# Minibinder mutations against a Veillonella MarR family regulator

The target is a MarR family winged helix-turn-helix transcriptional regulator from Veillonella.

Target sequence: MSNYIKQWLSLRDKEREISAALEEALRGVSHGISVNEFYALYFLHKSESEELRISDLSQKIGLSLSATSRLLSRFETNCHVIERIACADDKRGIEVRLTQVGQDVLEEALKKVNEVLANYEADLL

Starting binder sequence: MKLFREFIKLARKFFNELDAEGLFNEEDRETSRSILRNLEKYVNGESDMNRDEAYELTKEAMYLVAAHDEEKGLELWKIIDEIKAQ

Co-folded model of the target and the binder:
């Protein structure tokens, strides 16, 4: 019998360990941000024009629309790291965009994330 | 308080419409009901929330509606901007 479940649990435990280390490091960024908040900033940064539709962001982060809505509300209200954008076309769509403040927070967060991940380089292979 | 009551009325209408259209899953229904309950307590003086916390809930409602129907989200956005201007 192969040991697939044991190997899976080992991977799960390592992901949880790394995620916890990231959460702790990110508490020192700006007002303290969560790992999911960091992912939101990262995916906005990597998108064209640093803008995404709400549903696209939800899918990229891997959060429900409800959880994404809470995240975005807190980001706009408390940190001003994103802003709402009405799409210019006739569809009257809504996107969120990374602000300059958001870019600065992401830059600081990336330094902390990279420091943590460097300690886990062998595990990331 | 008047703008928050206006927001609650429109948000409830949109939540009901989205649910009737089959767009809400159970989490969406629970979230929308929680938002409305907390905002109603706020406007009735039955809550410990301050204005900034109530304002954050209006944004959460708007983002949830917009994720399913952007035009309805934009209508809520207009009221949110009026609340901010006060």
């Amino acid at each position: 019998m192969s040991n697939y479940i044991k190997q899976w649990l080992s991977l799960r435990d390592k992901e949880r360990e790394i995620s916890a280390a990231l959460e702790e490091a990110l508490r020192g960024v700006s007002h303290g941000i969560s790992v999911n908040e960091f992912y939101a900033l990262y995916f906005l940064h990597k998108s064209e024009s640093e803008e995404l539709r709400i549903s696209d962001l939800s899918q990229k982060i891997g959060l429900s629309l409800s959880a994404t809505s809470r995240l975005l509300s807190r980001f706009e209200t408390n940190c001003h790291v994103i802003e709402r954008i009405a799409c210019a076309d006739d569809k009257r769509g809504i996107e969120v965009r990374l602000t300059q403040v958001g870019q600065d927070v992401l830059e600081e967060a990336l330094k902390k994330v990279n420091e943590v991940l460097a300690n886990y380089e062998a595990d990331l292979l | 308080m008047k703008l928050f009551r206006e927001f609650i009325k429109l948000a409830r209408k949109f939540f009901n419409e989205l649910d009737a259209e089959g767009l809400f899953n159970e989490e969406d229904r629970e979230t929308s009901r929680s938002i409305l309950r907390n905002l109603e307590k706020y406007v009735n003086g039955e809550s410990d929330m301050n204005r900034d916390e109530a304002y954050e809930l209006t944004k959460e409602a708007m983002y949830l509606v917009a994720a399913h129907d952007e035009e309805k989200g934009l209508e809520l956005w207009k009221i949110i901007d009026e609340i901010k201007a006060q």

All structures and binding outcomes described here are computational predictions rather than measurements.

## Contacts from helices 2 and 4

Trial 1 introduces E27D into the starting design, which serves as the reference, and the modelled interaction gets much weaker. In binder helix 2, E27 hydrogen bonds to target S64, packs against S66 and forms a salt bridge with R70. Aspartate hydrogen bonds to both serines but loses the packing and the bridge. The charge is unchanged, so the likely cause is the shorter reach of a side chain with one less methylene.

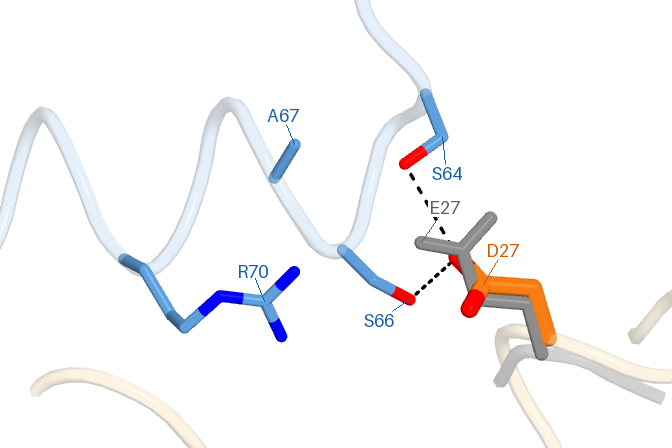
Binder mutation E27D near target S64, S66, A67 and R70, with the old side chain in gray, the new one in orange and target residues in blue. Here and below, any dashes link polar atoms that lie close in one sampled model; only those that persist from model to model count as bonds in the text.

Trial 2 tests D81S in binder helix 4, and the design is far less likely to bind, by the model. D81 forms a salt bridge with R84, on a strand of the target. Serine is neutral and cannot replace that charge pair, which may explain the result. However, the mutant has no reliably predicted binding pose, so its new contacts are unknown.

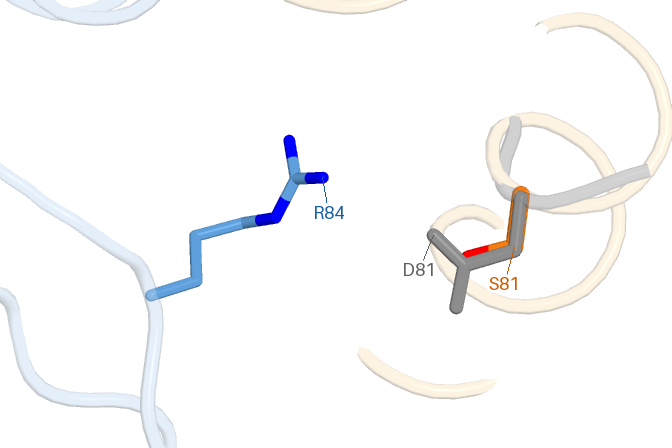
Binder mutation D81S beside target R84.

With W77Y, trial 3 ranks worse. Binder W77, also in helix 4, lies across the target's strand residues R84, I85, A86 and I94, whereas tyrosine touches only R84. The broad indole probably covers this largely nonpolar patch in a way that a single ring cannot. A new salt bridge between binder E71 and target R92 does not make up the difference.

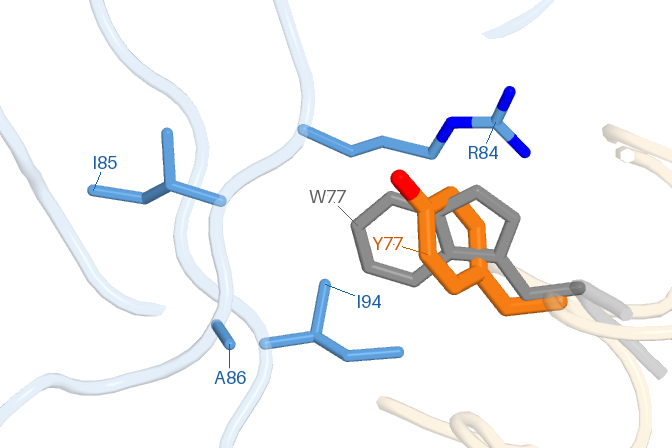
Binder mutation W77Y with target R84, I85, A86 and I94.

Trial 4 combines E27Y and W77F, and the result is expected to be a much weaker binder. One mutation removes the carboxylate that meets target S64 and R70, and the other shrinks the ring on the strand patch. The model cannot place this binder with confidence. Both positions are sensitive in the earlier trials, but their shares in this loss cannot be separated. The starting design remains the reference.

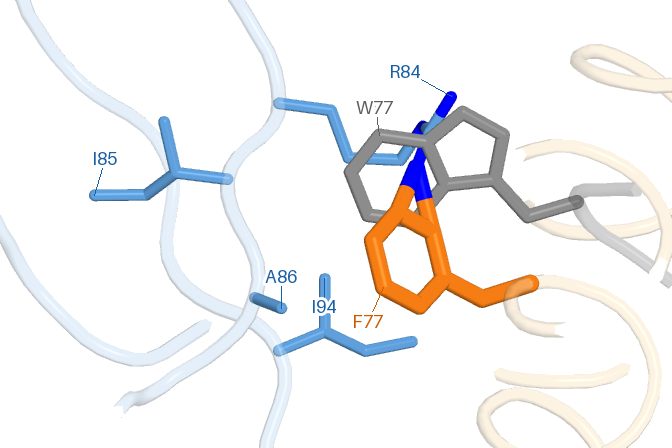
Binder mutation W77F, one of the pair, with target R84, I85, A86 and I94.

## Helix 3 and the surrounding contacts

In trial 5, Y63F weakens the modelled interaction. Binder Y63 sits at the center of the interface, packing against target I54, S69, L72, S73, R84 and V96 while its hydroxyl hydrogen bonds to E76. Phenylalanine retains most of the packing but loses the E76 bond and the V96 contact. This site therefore appears to favor an aromatic ring with a polar tip.

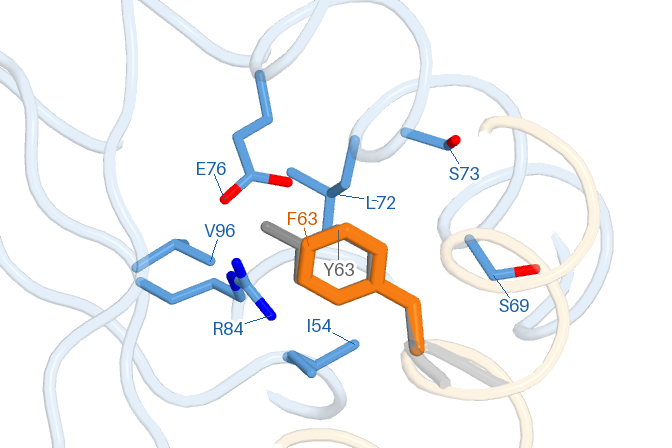
Binder mutation Y63F among target I54, S69, L72, S73, E76, R84 and V96.

Trial 6 makes E56D, and the ranking is essentially unchanged. Binder E56, in helix 3, packs against target S73, R74 and T77 and forms a salt bridge with R74. Aspartate gives up the bridge and the packing on S73 and R74, keeps the backbone hydrogen bond with S73, and adds a hydrogen bond to T77. The bridge seems dispensable, or at least easily replaced. The reference keeps E56.

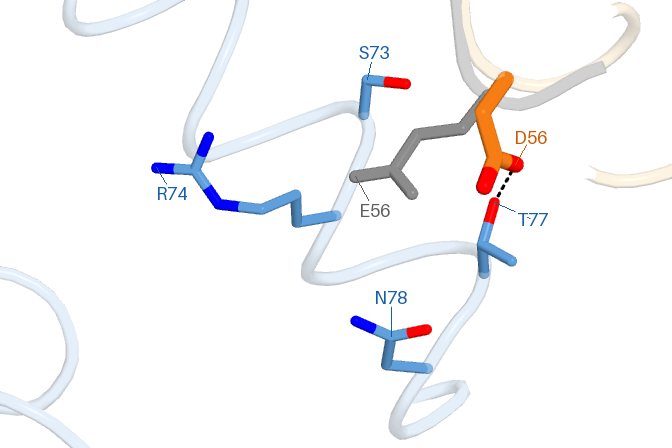
Binder mutation E56D with target S73, R74, T77 and N78.

Trial 7 places E56L at the same position, and the design ranks better. Leucine also lacks the bridge to target R74, but it preserves the packing on S73, R74 and T77 and the backbone hydrogen bond. Binder L64 gains a contact with target L65 as well. In this background, leucine may cover the same surface without the cost of partly desolvating a charge. E56L is carried into the reference.

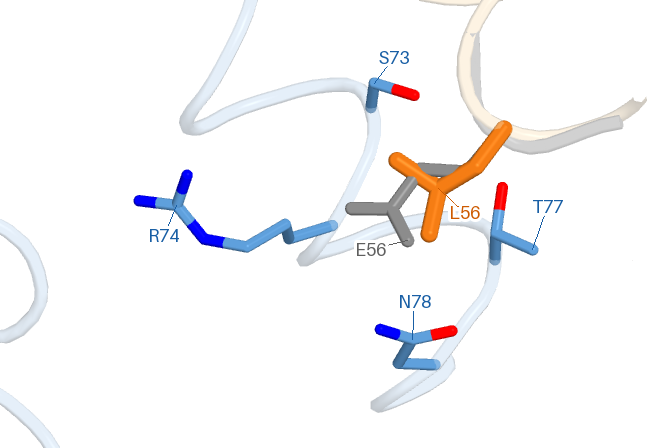
Binder mutation E56L with target S73, R74, T77 and N78.

E27Q and A66Q, paired in trial 8, make the design much less likely to bind, by the model. In the current reference, binder E27 contacts target S64 and S66 without bridging to R70, and binder A66 in helix 3 only grazes target I54 and I94. No dependable pose emerges for the mutant. Removing the charge at position 27 could be responsible, as could crowding two isoleucines with a longer polar side chain at position 66. Neither mutation is retained.

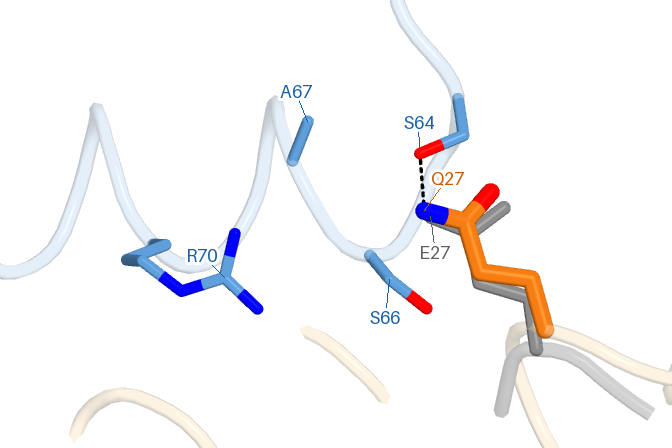
Binder mutation E27Q, one of the pair, with target S64, S66, A67 and R70.

Trial 9 introduces E60F and A67G, both in helix 3, and the modelled interaction gets stronger. Phenylalanine packs on target S69 and R70 as the glutamate did, but loses the salt bridge with R70 and the backbone hydrogen bond with S73. Glycine removes a methyl group that rested on target I54 and L65, leaving only faint contact there. Binder Y63 gains a backbone hydrogen bond with target S69, which could reflect a slight reseating of the helix. The contacts give no clear account of the gain, and this trial cannot assign it to either mutation. Both enter the reference.

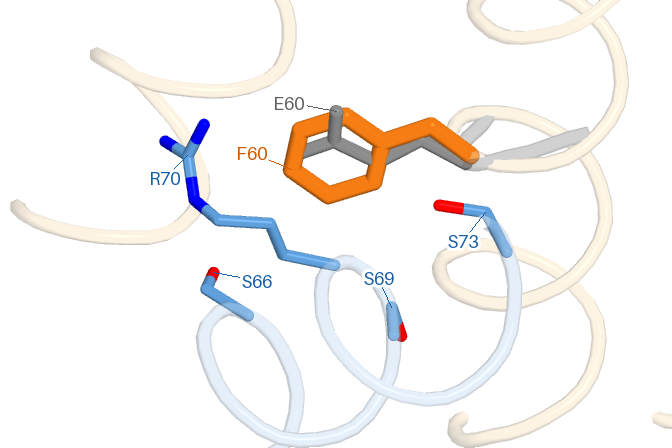
Binder mutation E60F, one of the pair, with target S66, S69, R70 and S73.

Trial 10 adds K59V, giving a design expected to be a stronger binder. Binder K59, in helix 3, forms a salt bridge with target E76 and a hydrogen bond with T77, but it also holds a positive charge close to target R84. Valine simply packs against S73 and T77, and binder Y55 now reaches T77 too, while L56 loses that contact. Relief of the repulsion, together with compact nonpolar packing, plausibly outweighs the lost polar bonds. This design becomes the reference.

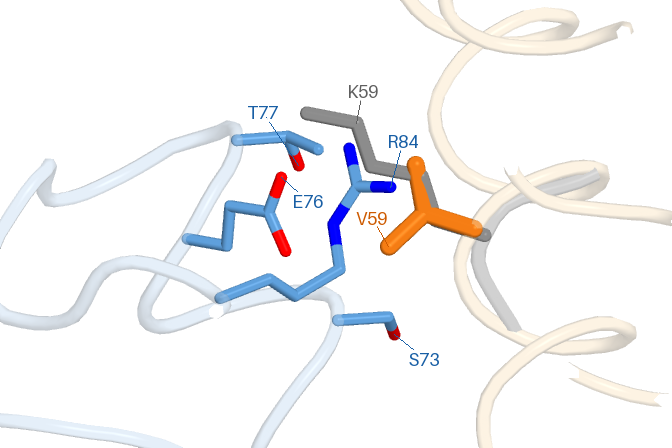
Binder mutation K59V with target S73, E76, T77 and R84.

Trial 11 restores the original glutamate with L56E, and the design ranks about the same. Like leucine, glutamate packs on target S73 and R74, and it adds contact with T77 and a hydrogen bond to N78. The advantage of leucine in trial 7 thus seems to depend on its surroundings, which now include three further mutations. L56 stays in the reference.

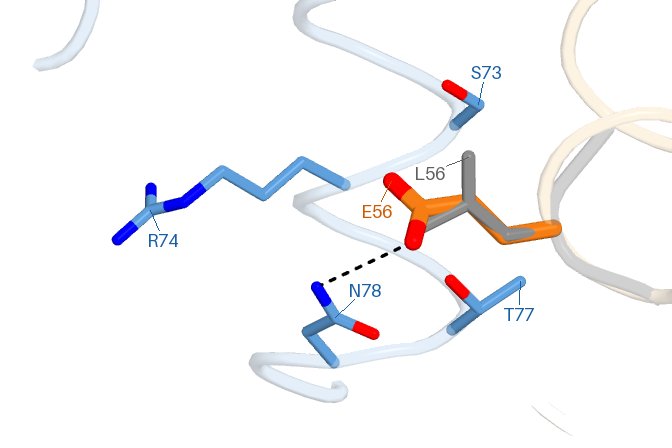
Binder mutation L56E with target S73, R74, T77 and N78.

Another reversion, F60E in trial 12, leaves the modelled interaction at about the same strength. Glutamate keeps the packing on target S69 and R70 and recovers the R70 salt bridge and the backbone bond with S73, while binder L56 loses its packing on S73 and R74. Phenylalanine is evidently not needed in this background. That points toward A67G as a contributor in trial 9, although it is not tested alone. The reference retains F60.

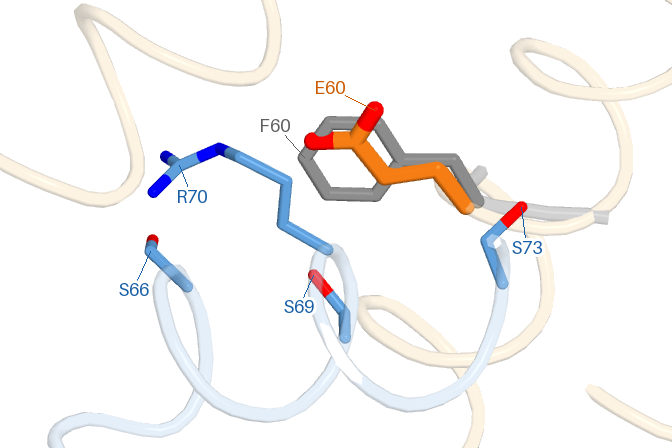
Binder mutation F60E with target S66, S69, R70 and S73.

Trial 13 pairs V59Q with Y63D and ranks far worse. Glutamine makes only glancing contacts where valine packed on target S73 and T77. Aspartate gains a salt bridge with target R84 and still touches I54 and S69, but gives up the tyrosine's packing on L72, S73, R84 and V96 and its bond to E76. Binder E27, D28 and T31 also lose their contacts with target S66. Loss of the central ring is a plausible cause, given trial 5, but a contribution from V59Q cannot be excluded.

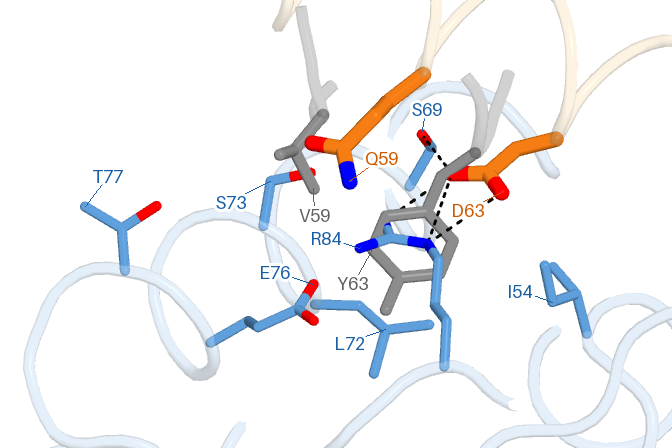
Binder mutations Y63D and V59Q with target I54, S69, L72, S73, E76, T77 and R84.

## Positions around the central tyrosine and at the rim

L64Y, in trial 14, is expected to give a weaker binder. Binder L64, in helix 3, contributes a backbone hydrogen bond with target S69. Tyrosine keeps it and adds packing on target L65 and S66, but binder E27, D28 and T31 all lose their contacts with S66. The larger ring appears to displace helix 2 from that serine, trading established interactions for less useful ones.

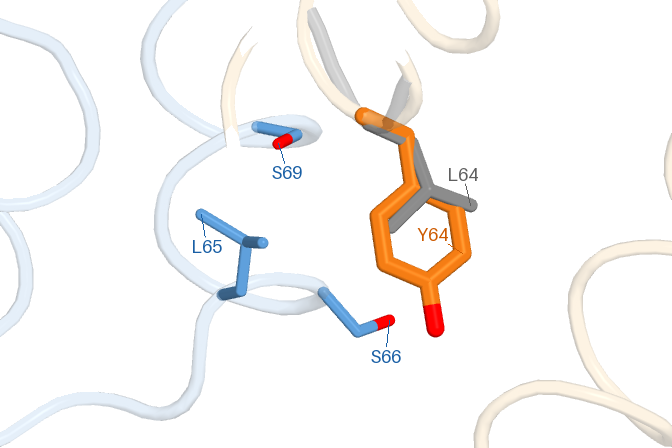
Binder mutation L64Y with target L65, S66 and S69.

Trial 15 tests F60P, and the design is less likely to bind, by the model. Proline touches target S73 but loses the packing on S69 and R70 that both phenylalanine and glutamate provide. It also lacks a backbone amide hydrogen and may distort helix 3, consistent with the altered contacts of binder Y55 and L56. The return of the salt bridge from binder E27 to target R70 does not compensate.

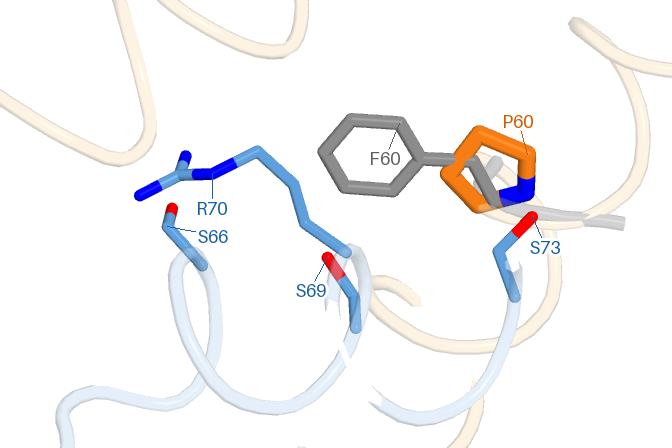
Binder mutation F60P with target S66, S69, R70 and S73.

In trial 16, T31A has no appreciable effect on the ranking. Binder T31, in helix 2, packs against target S66, which alanine hardly reaches. The threonine's contact seems to contribute little while its neighbors E27 and D28 remain in place. The mutation is not adopted.

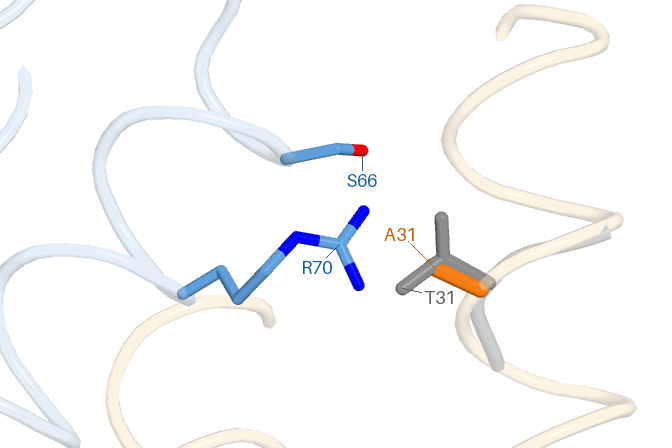
Binder mutation T31A with target S66 and R70.

Trial 17 makes I80Y in helix 4, and the modelled interaction gets weaker. Binder I80 only brushes target R84, whereas tyrosine packs against it and hydrogen bonds to both R84 and E76. Elsewhere, binder E70 loses its hydrogen bond to the backbone of target I94. The bulkier residue may shift helix 4, but the local contacts alone do not explain the decline. The reference is unchanged.

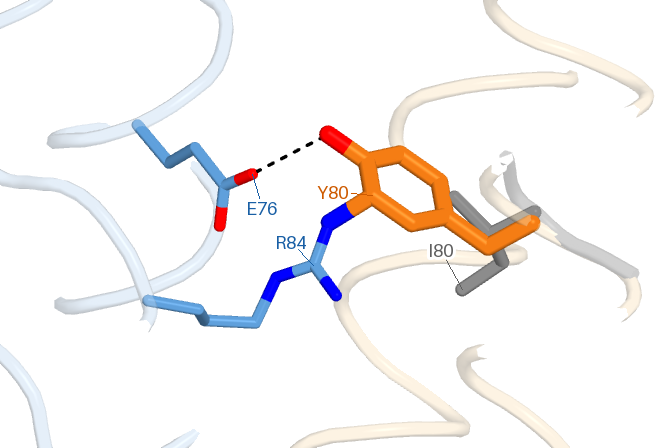
Binder mutation I80Y with target E76 and R84.

## The interface as a whole

The best design is the reference established in trial 10, carrying E56L, K59V, E60F and A67G. It ranks far better than the starting design, and its interface is predicted with confidence.

Final binder sequence: MKLFREFIKLARKFFNELDAEGLFNEEDRETSRSILRNLEKYVNGESDMNRDEAYLLTVFAMYLVAGHDEEKGLELWKIIDEIKAQ

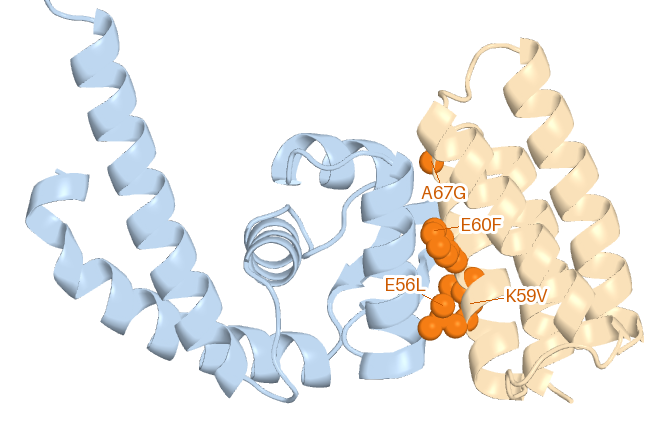
The final complex, with the target in pale blue, the binder in pale orange and side chains that differ from the start as orange spheres.

The predictions favor a binder built around two aromatic residues. Y63 fills the site between the target's helical and strand residues and offers a hydroxyl to E76, while W77 spans target R84, I85, A86 and I94. Around them, the model prefers a full-length glutamate at binder position 27, near target S64 and S66. Aspartate at position 81 is preferred to serine in the starting design, although its salt bridge is absent from the final model. Binder D28 and E70 supply further polar contacts, to target S66 and to R53 and I94 respectively, but their importance is untested.

Along helix 3, compact, uncharged valine is favored over lysine at position 59, near target R84. Position 56 accepts leucine or glutamate, and position 60 accepts phenylalanine or glutamate, suggesting that neither needs a salt bridge. Glycine at position 67 may help, and position 31 tolerates alanine. The predictions argue against trimming either aromatic anchor, shortening E27, placing proline at position 60, or adding a bulky tyrosine at position 64 or 80, where new contacts come at the expense of existing ones.